Mutating a minibinder against a Phyllobacteriaceae restriction endonuclease

The target is a restriction endonuclease from Phyllobacteriaceae, possibly a single domain of it: MCIQTLRRAAALKQNFCCWYCDFQMWERNCEEFARKHNISVGEAKRFQCTAEHLIARRDGGTDIASNIVAACLFCNRTRHRMPSALTHKRYRHRVSRAIRKKKWHPSSIHAALGGVCR

The starting binder is: MSEEAAELIRELARLLASPRDQPEERDALLNRLRELMGEDETDEIFVEMMSLGYSDEAAIEEYVEKVRRRRRRRRR

The two are predicted to dock like this:
Amino acid sequence: MCIQTLRRAAALKQNFCCWYCDFQMWERNCEEFARKHNISVGEAKRFQCTAEHLIARRDGGTDIASNIVAACLFCNRTRHRMPSALTHKRYRHRVSRAIRKKKWHPSSIHAALGGVCR
Amino acid sequence: MSEEAAELIRELARLLASPRDQPEERDALLNRLRELMGEDETDEIFVEMMSLGYSDEAAIEEYVEKVRRRRRRRRR
């Protein structure tokens, strides 16, 4: 099964909410998402729905349904560029803490999309 | 904040603004910054840098000063 099929299945199960930050994601129309949330297209690009490997490929993770969740572009990029690879559970907790403090995304994003998926 | 930490932040900002991926250099800068400032503040700085595009040295210096002001407030 291709990675994009796995991503979409995960996103549907998650109601298109990011696995880590719980903000809404878009799949096909960044401009529509930007208009809906009254943010710039540049800001909206961070919420592109991506396939997230819970166990990274460099750690032996494979493209199977149990290893793939849907995460926004920002959360996916940030996790895999950090020097210490946190487990997905530890990373999720860290992101949750930052979200509660409104320090994960820029202040304008927290204000505009303040209704995270519940 | 030490001058070493400030220079590491500048170097990291310049590296992240570059279109070329340099993961070994990035990891080295982040590890050293973590030694100086701790894991939580280093993660905060990294996330802010990932969120911002830096166009020039003036923007980088403005960010460095933002970090300095935030650290002064937190020492209370």

All structures and binding effects described here are predictions; none is measured.

Tighter or looser binding after Leu30Phe in the binder's second helix?

Result: Predicted to be much tighter. Phe30 rests on target Pro83 as leucine did, and binder Phe46 now reaches that proline too. An aromatic face probably covers the proline ring better. This mutant becomes the incumbent, the best design so far and the basis for further mutations.

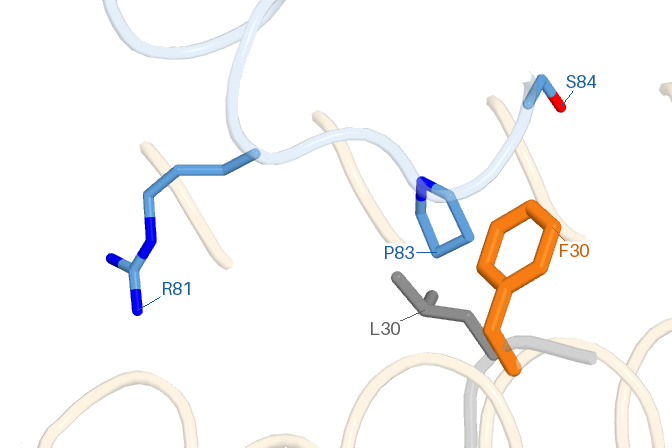
Leu30Phe beside target Arg81, Pro83 and Ser84, with the old side chain gray, the new one orange and target residues blue. These views use one predicted model apiece and draw its polar contacts as dashes; the description keeps to bonds found in a majority of the models.

How would Arg26Ile/Glu39Leu, in helices two and three, change the interaction with the target?

Result: It is predicted to weaken it greatly. Arg26 hydrogen-bonds to the backbone of target Arg81 and lies against Arg81 and Pro83, which isoleucine only grazes. Leu39 gives up glutamate's salt bridge to target Arg94. Either loss could be responsible, and the incumbent stays.

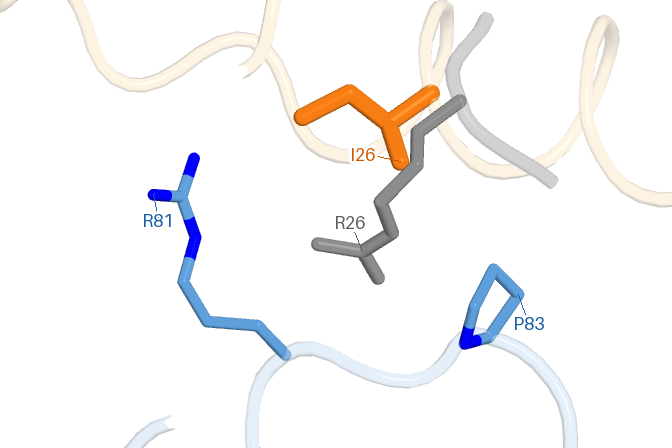
Arg26Ile with target Arg81 and Pro83.

Is Arg26Ala/Glu39Gln harmful or helpful?

Result: Very harmful, the prediction suggests. No reliable bound arrangement emerges. Alanine cannot make arginine's hydrogen bond, and glutamine lacks the charge to pair with target Arg94, but the two effects cannot be separated.

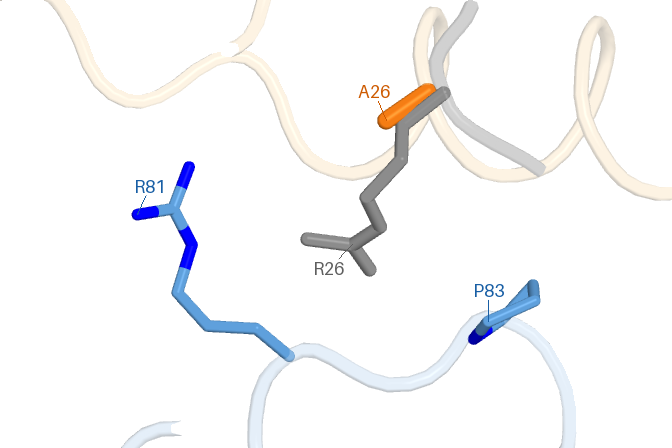
Arg26Ala with target Arg81 and Pro83.

Tighter or looser binding after Arg26Asp alone?

Result: Looser, as modelled. Aspartate replaces the meeting of two positive charges with a salt bridge to target Arg81, but loses the backbone hydrogen bond and the packing. Those appear to be worth more than matching charges, so Arg26 stays.

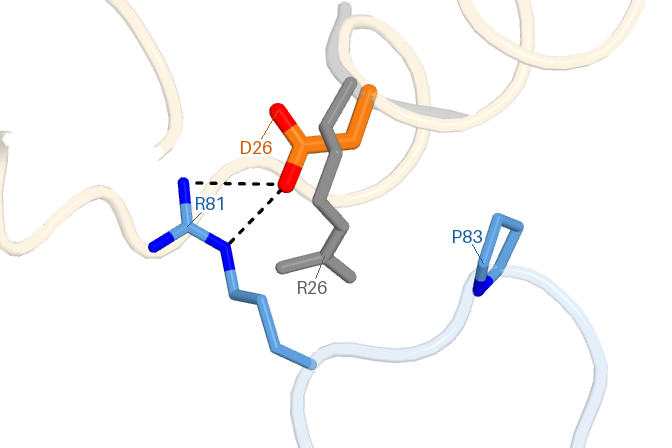
Arg26Asp with target Arg81 and Pro83.

How would Leu16Val/Asp43Phe, in helices one and three, change the interaction?

Result: It is expected to strengthen it. Position 16 only brushes target Arg81 either way. Phe43 trades aspartate's salt bridge with target Arg94 for packing against Met82, Arg94 and Trp104, while binder Asp40 takes up the bridge. Binder Phe30 gains target Met82, and binder Phe46 leaves Pro83. Covering this largely nonpolar patch is a plausible explanation, though neither mutation is tested alone. Both enter the incumbent.

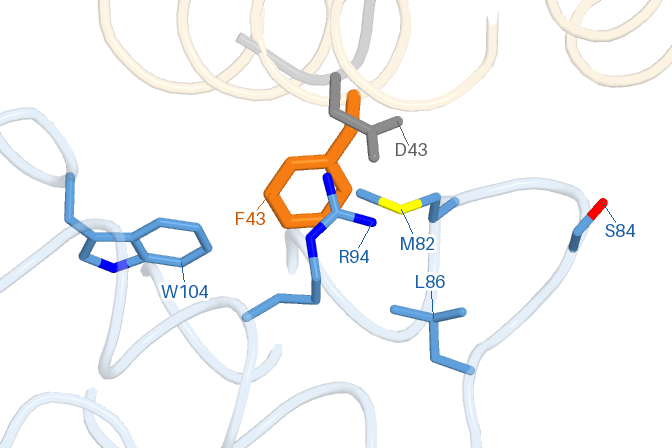
Asp43Phe with target Met82, Ser84, Leu86, Arg94 and Trp104.

Is Phe46Asp, in helix three, harmful or helpful?

Result: Predicted to be very harmful. The binder's Phe46 lies against target Arg81 and Met82, and with aspartate no convincing complex forms. A short, charged group probably cannot replace that broad nonpolar surface, even beside an arginine.

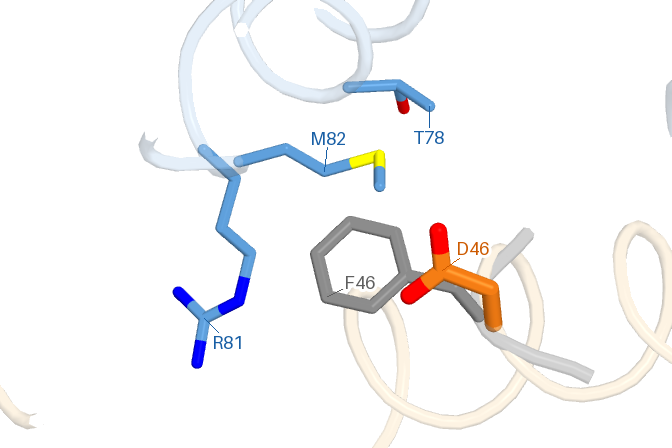
Phe46Asp with target Thr78, Arg81 and Met82.

Tighter or looser binding after Ser51Tyr, further along helix three?

Result: Much looser, by prediction. Serine hydrogen-bonds to target Arg46 and touches target Phe74. Tyrosine presses against both and Pro106, and binder Val16 gains a backbone hydrogen bond to target Arg81, but the bond to Arg46 disappears. Added bulk seems a poor exchange for it.

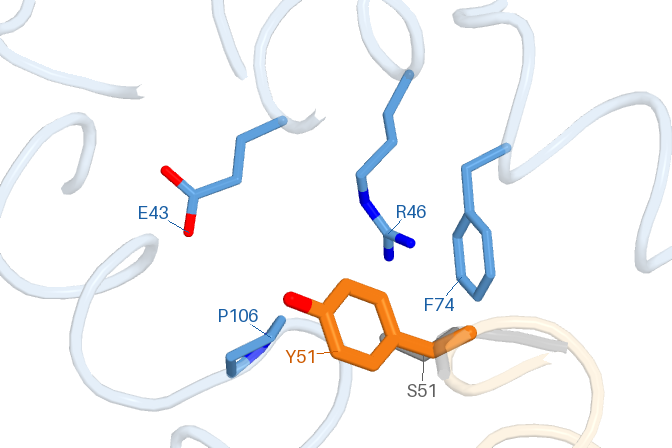
Ser51Tyr with target Glu43, Arg46, Phe74 and Pro106.

How would Arg34Gln, in helix two, change the interaction?

Result: It likely wouldn't change it, in the model. Arginine's hydrogen bond to target Ser84 goes, and glutamine finds no lasting partner, while binder Phe46 picks up target Thr78. The lost bond may contribute little. The incumbent keeps Arg34.

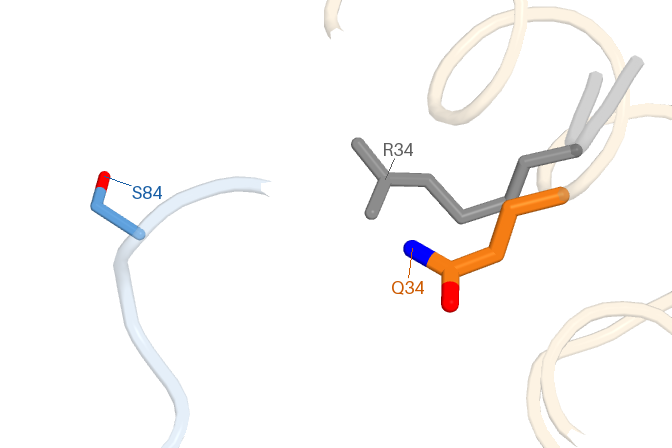
Arg34Gln with target Ser84.

Is Arg34Asn harmful or helpful?

Result: Predicted to be neither. The shorter amide also loses target Ser84. Binder Leu15 and Val16 gain backbone hydrogen bonds to target Arg81, and binder Asp40 pairs with target Arg97, without a net advantage. The incumbent stands.

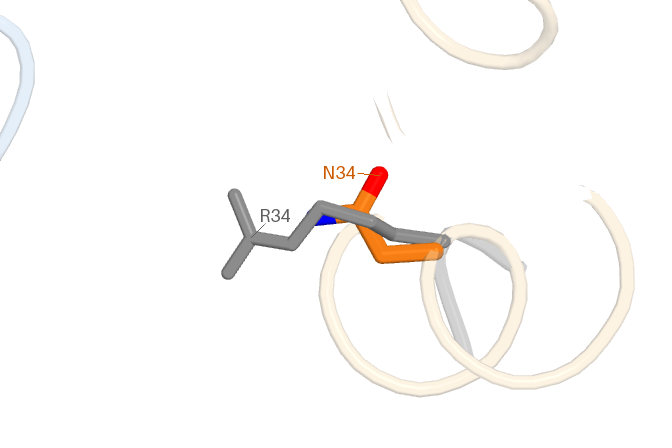
Arg34Asn, with the old binder laid onto the new pose and no target residue near enough to draw.

Tighter or looser binding after Phe43Tyr?

Result: Neither, really, as computed. Tyrosine keeps target Met82 and Arg94 but loses Trp104, and other contacts shift in both directions. The site seems to tolerate a hydroxyl on the ring without rewarding it, so Phe43 remains.

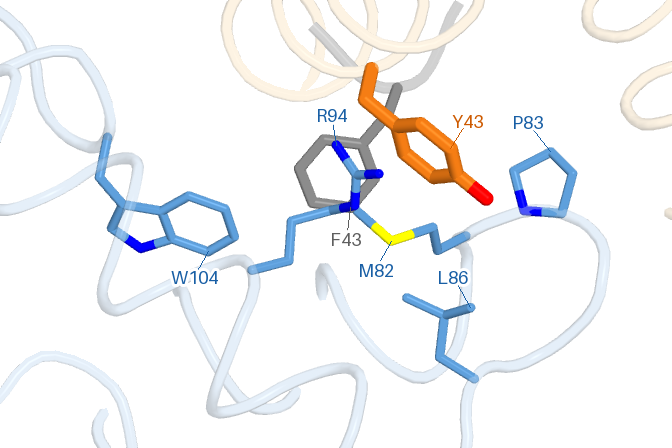
Phe43Tyr with target Met82, Pro83, Leu86, Arg94 and Trp104.

How would Ser51Phe change the interaction?

Result: It is predicted to weaken it sharply. The ring leans on target Arg46 and Pro106, but serine's hydrogen bond and its contact with target Phe74 are gone. Since both aromatics fare badly, tyrosine's hydroxyl is unlikely to be the cause; bulk and the missing bond fit both cases.

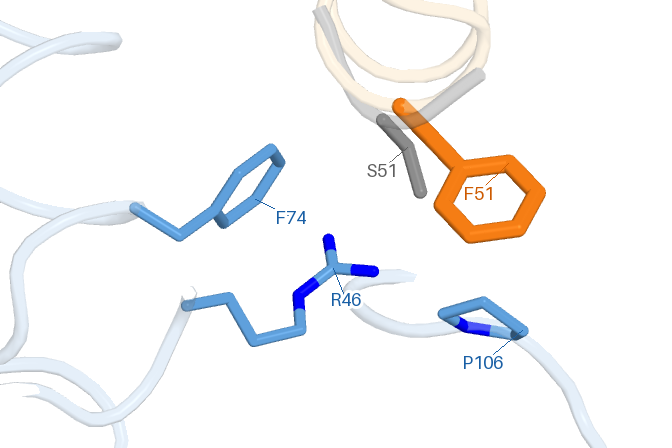
Ser51Phe with target Arg46, Phe74 and Pro106.

Is Arg34Ala harmful or helpful?

Result: Apparently neither, in the prediction. The hydrogen bond to target Ser84 vanishes again, amid a few contact changes elsewhere. With even alanine tolerated, this side chain looks dispensable, although the incumbent retains it.

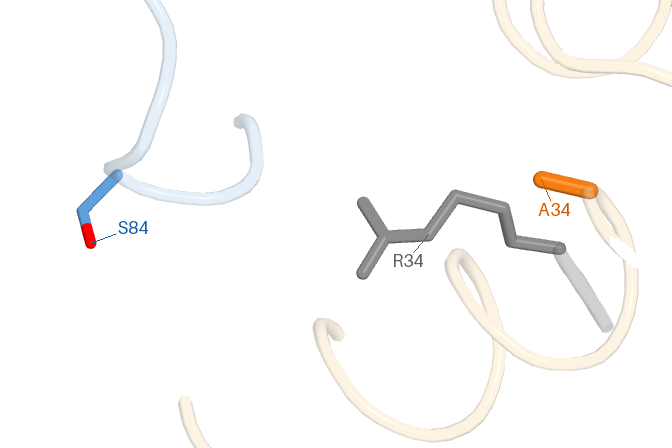
Arg34Ala with target Ser84.

Tighter or looser binding after Glu44Pro, in helix three?

Result: Predicted to be far looser, with no dependable placement on the target. Glu44 makes only glancing contact with target Lys103, so losing that hardly explains it. Proline lacks the backbone hydrogen a helix needs, and probably distorts the one carrying binder Phe43 and Phe46.

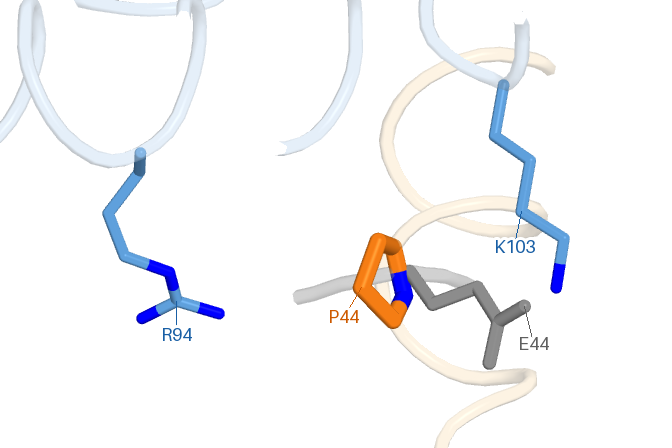
Glu44Pro, laid onto the earlier design's pose, with target Arg94 and Lys103.

How would Ser51Asn change the interaction?

Result: It would strengthen it, according to the prediction. Asparagine keeps serine's hydrogen bond to target Arg46 and its contact with Phe74, adds packing on Pro106 and hydrogen-bonds to the backbone of Trp104. A compact amide, able to both donate and accept, seems well suited to bridging these partners. Binder Asp40, Phe43 and Phe46 also gain target Arg97, Tyr91 and Thr78, respectively, while binder Val47 leaves target Phe74. This mutant becomes the incumbent.

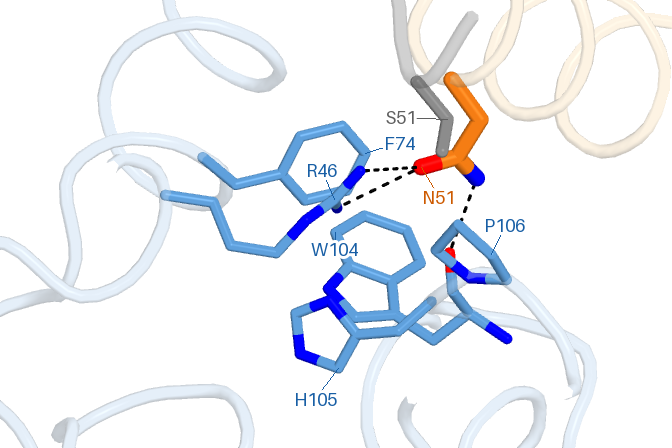
Ser51Asn with target Arg46, Phe74, Trp104, His105 and Pro106.

Is Val16Ala, in helix one, harmful or helpful?

Result: Harmful, as modelled. Both side chains merely skim target Arg81, so direct contacts do not explain it. Binder Phe30 loses target Met82, hinting that valine may help hold the binder's helices in place. Val16 stays.

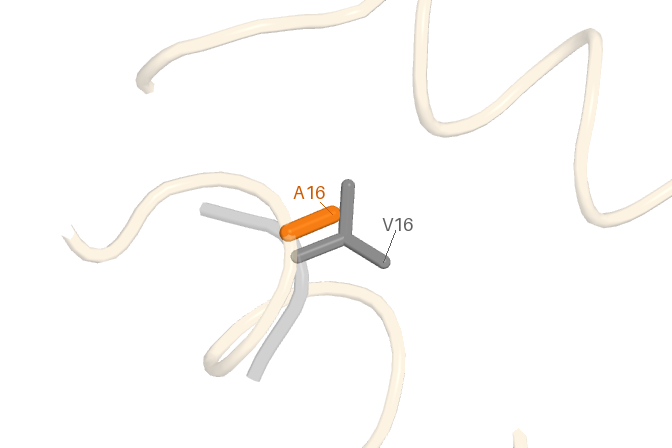
Val16Ala, with no target residue near enough to draw.

Tighter or looser binding after Glu39Asn, in helix three?

Result: Much looser, the prediction says. Glu39 lies against target Arg94, and with the shorter, neutral asparagine no credible complex appears. Reach or negative charge may matter here, which could also contribute to the poor showing of the double mutants carrying Leu39 or Gln39.

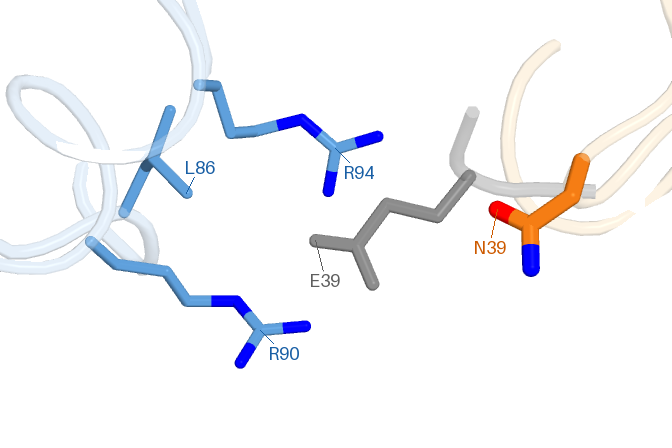
Glu39Asn, laid onto the earlier design's pose, with target Leu86, Arg90 and Arg94.

The best design overall is Leu16Val/Leu30Phe/Asp43Phe/Ser51Asn, predicted to bind far better than the starting binder, with a confidently modelled interface: MSEEAAELIRELARLVASPRDQPEERDALFNRLRELMGEDETFEIFVEMMNLGYSDEAAIEEYVEKVRRRRRRRRR

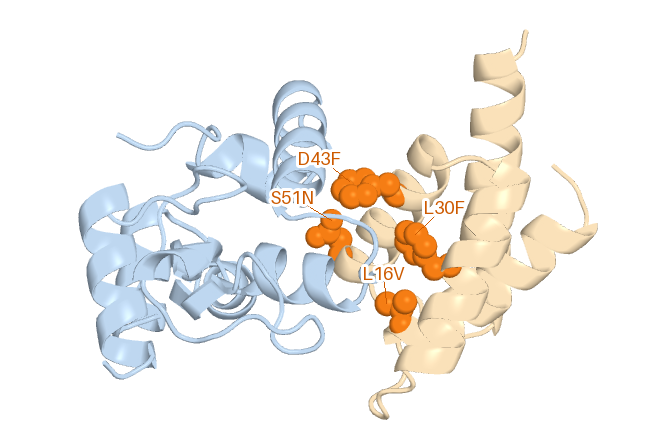
The final complex, with the target pale blue, the binder pale orange and side chains that differ from the start as orange spheres.

For this target, the predictions favor a nonpolar core supplied by the binder's second and third helices. Phe30 covers target Met82 and Pro83, Phe46 lies on Thr78, Arg81 and Met82, and an aromatic ring at binder position 43 occupies the patch around Met82, Arg94 and Trp104. Binder Val47 and Met50, never varied, extend this surface over target Trp104 and Phe74.

Around that core, the predictions favor particular polar groups: Arg26 to reach the backbone of target Arg81, a compact hydrogen-bonding side chain at 51, best asparagine, for target Arg46 and the Trp104 backbone, and Glu39 beside target Arg94. Binder Asp40 adds salt bridges to target Arg94 and Arg97, while position 34 is forgiving. The predictions disfavor aromatics at 51, aspartate at 26 or 46, proline at 44, asparagine at 39 and trimming Val16 to alanine.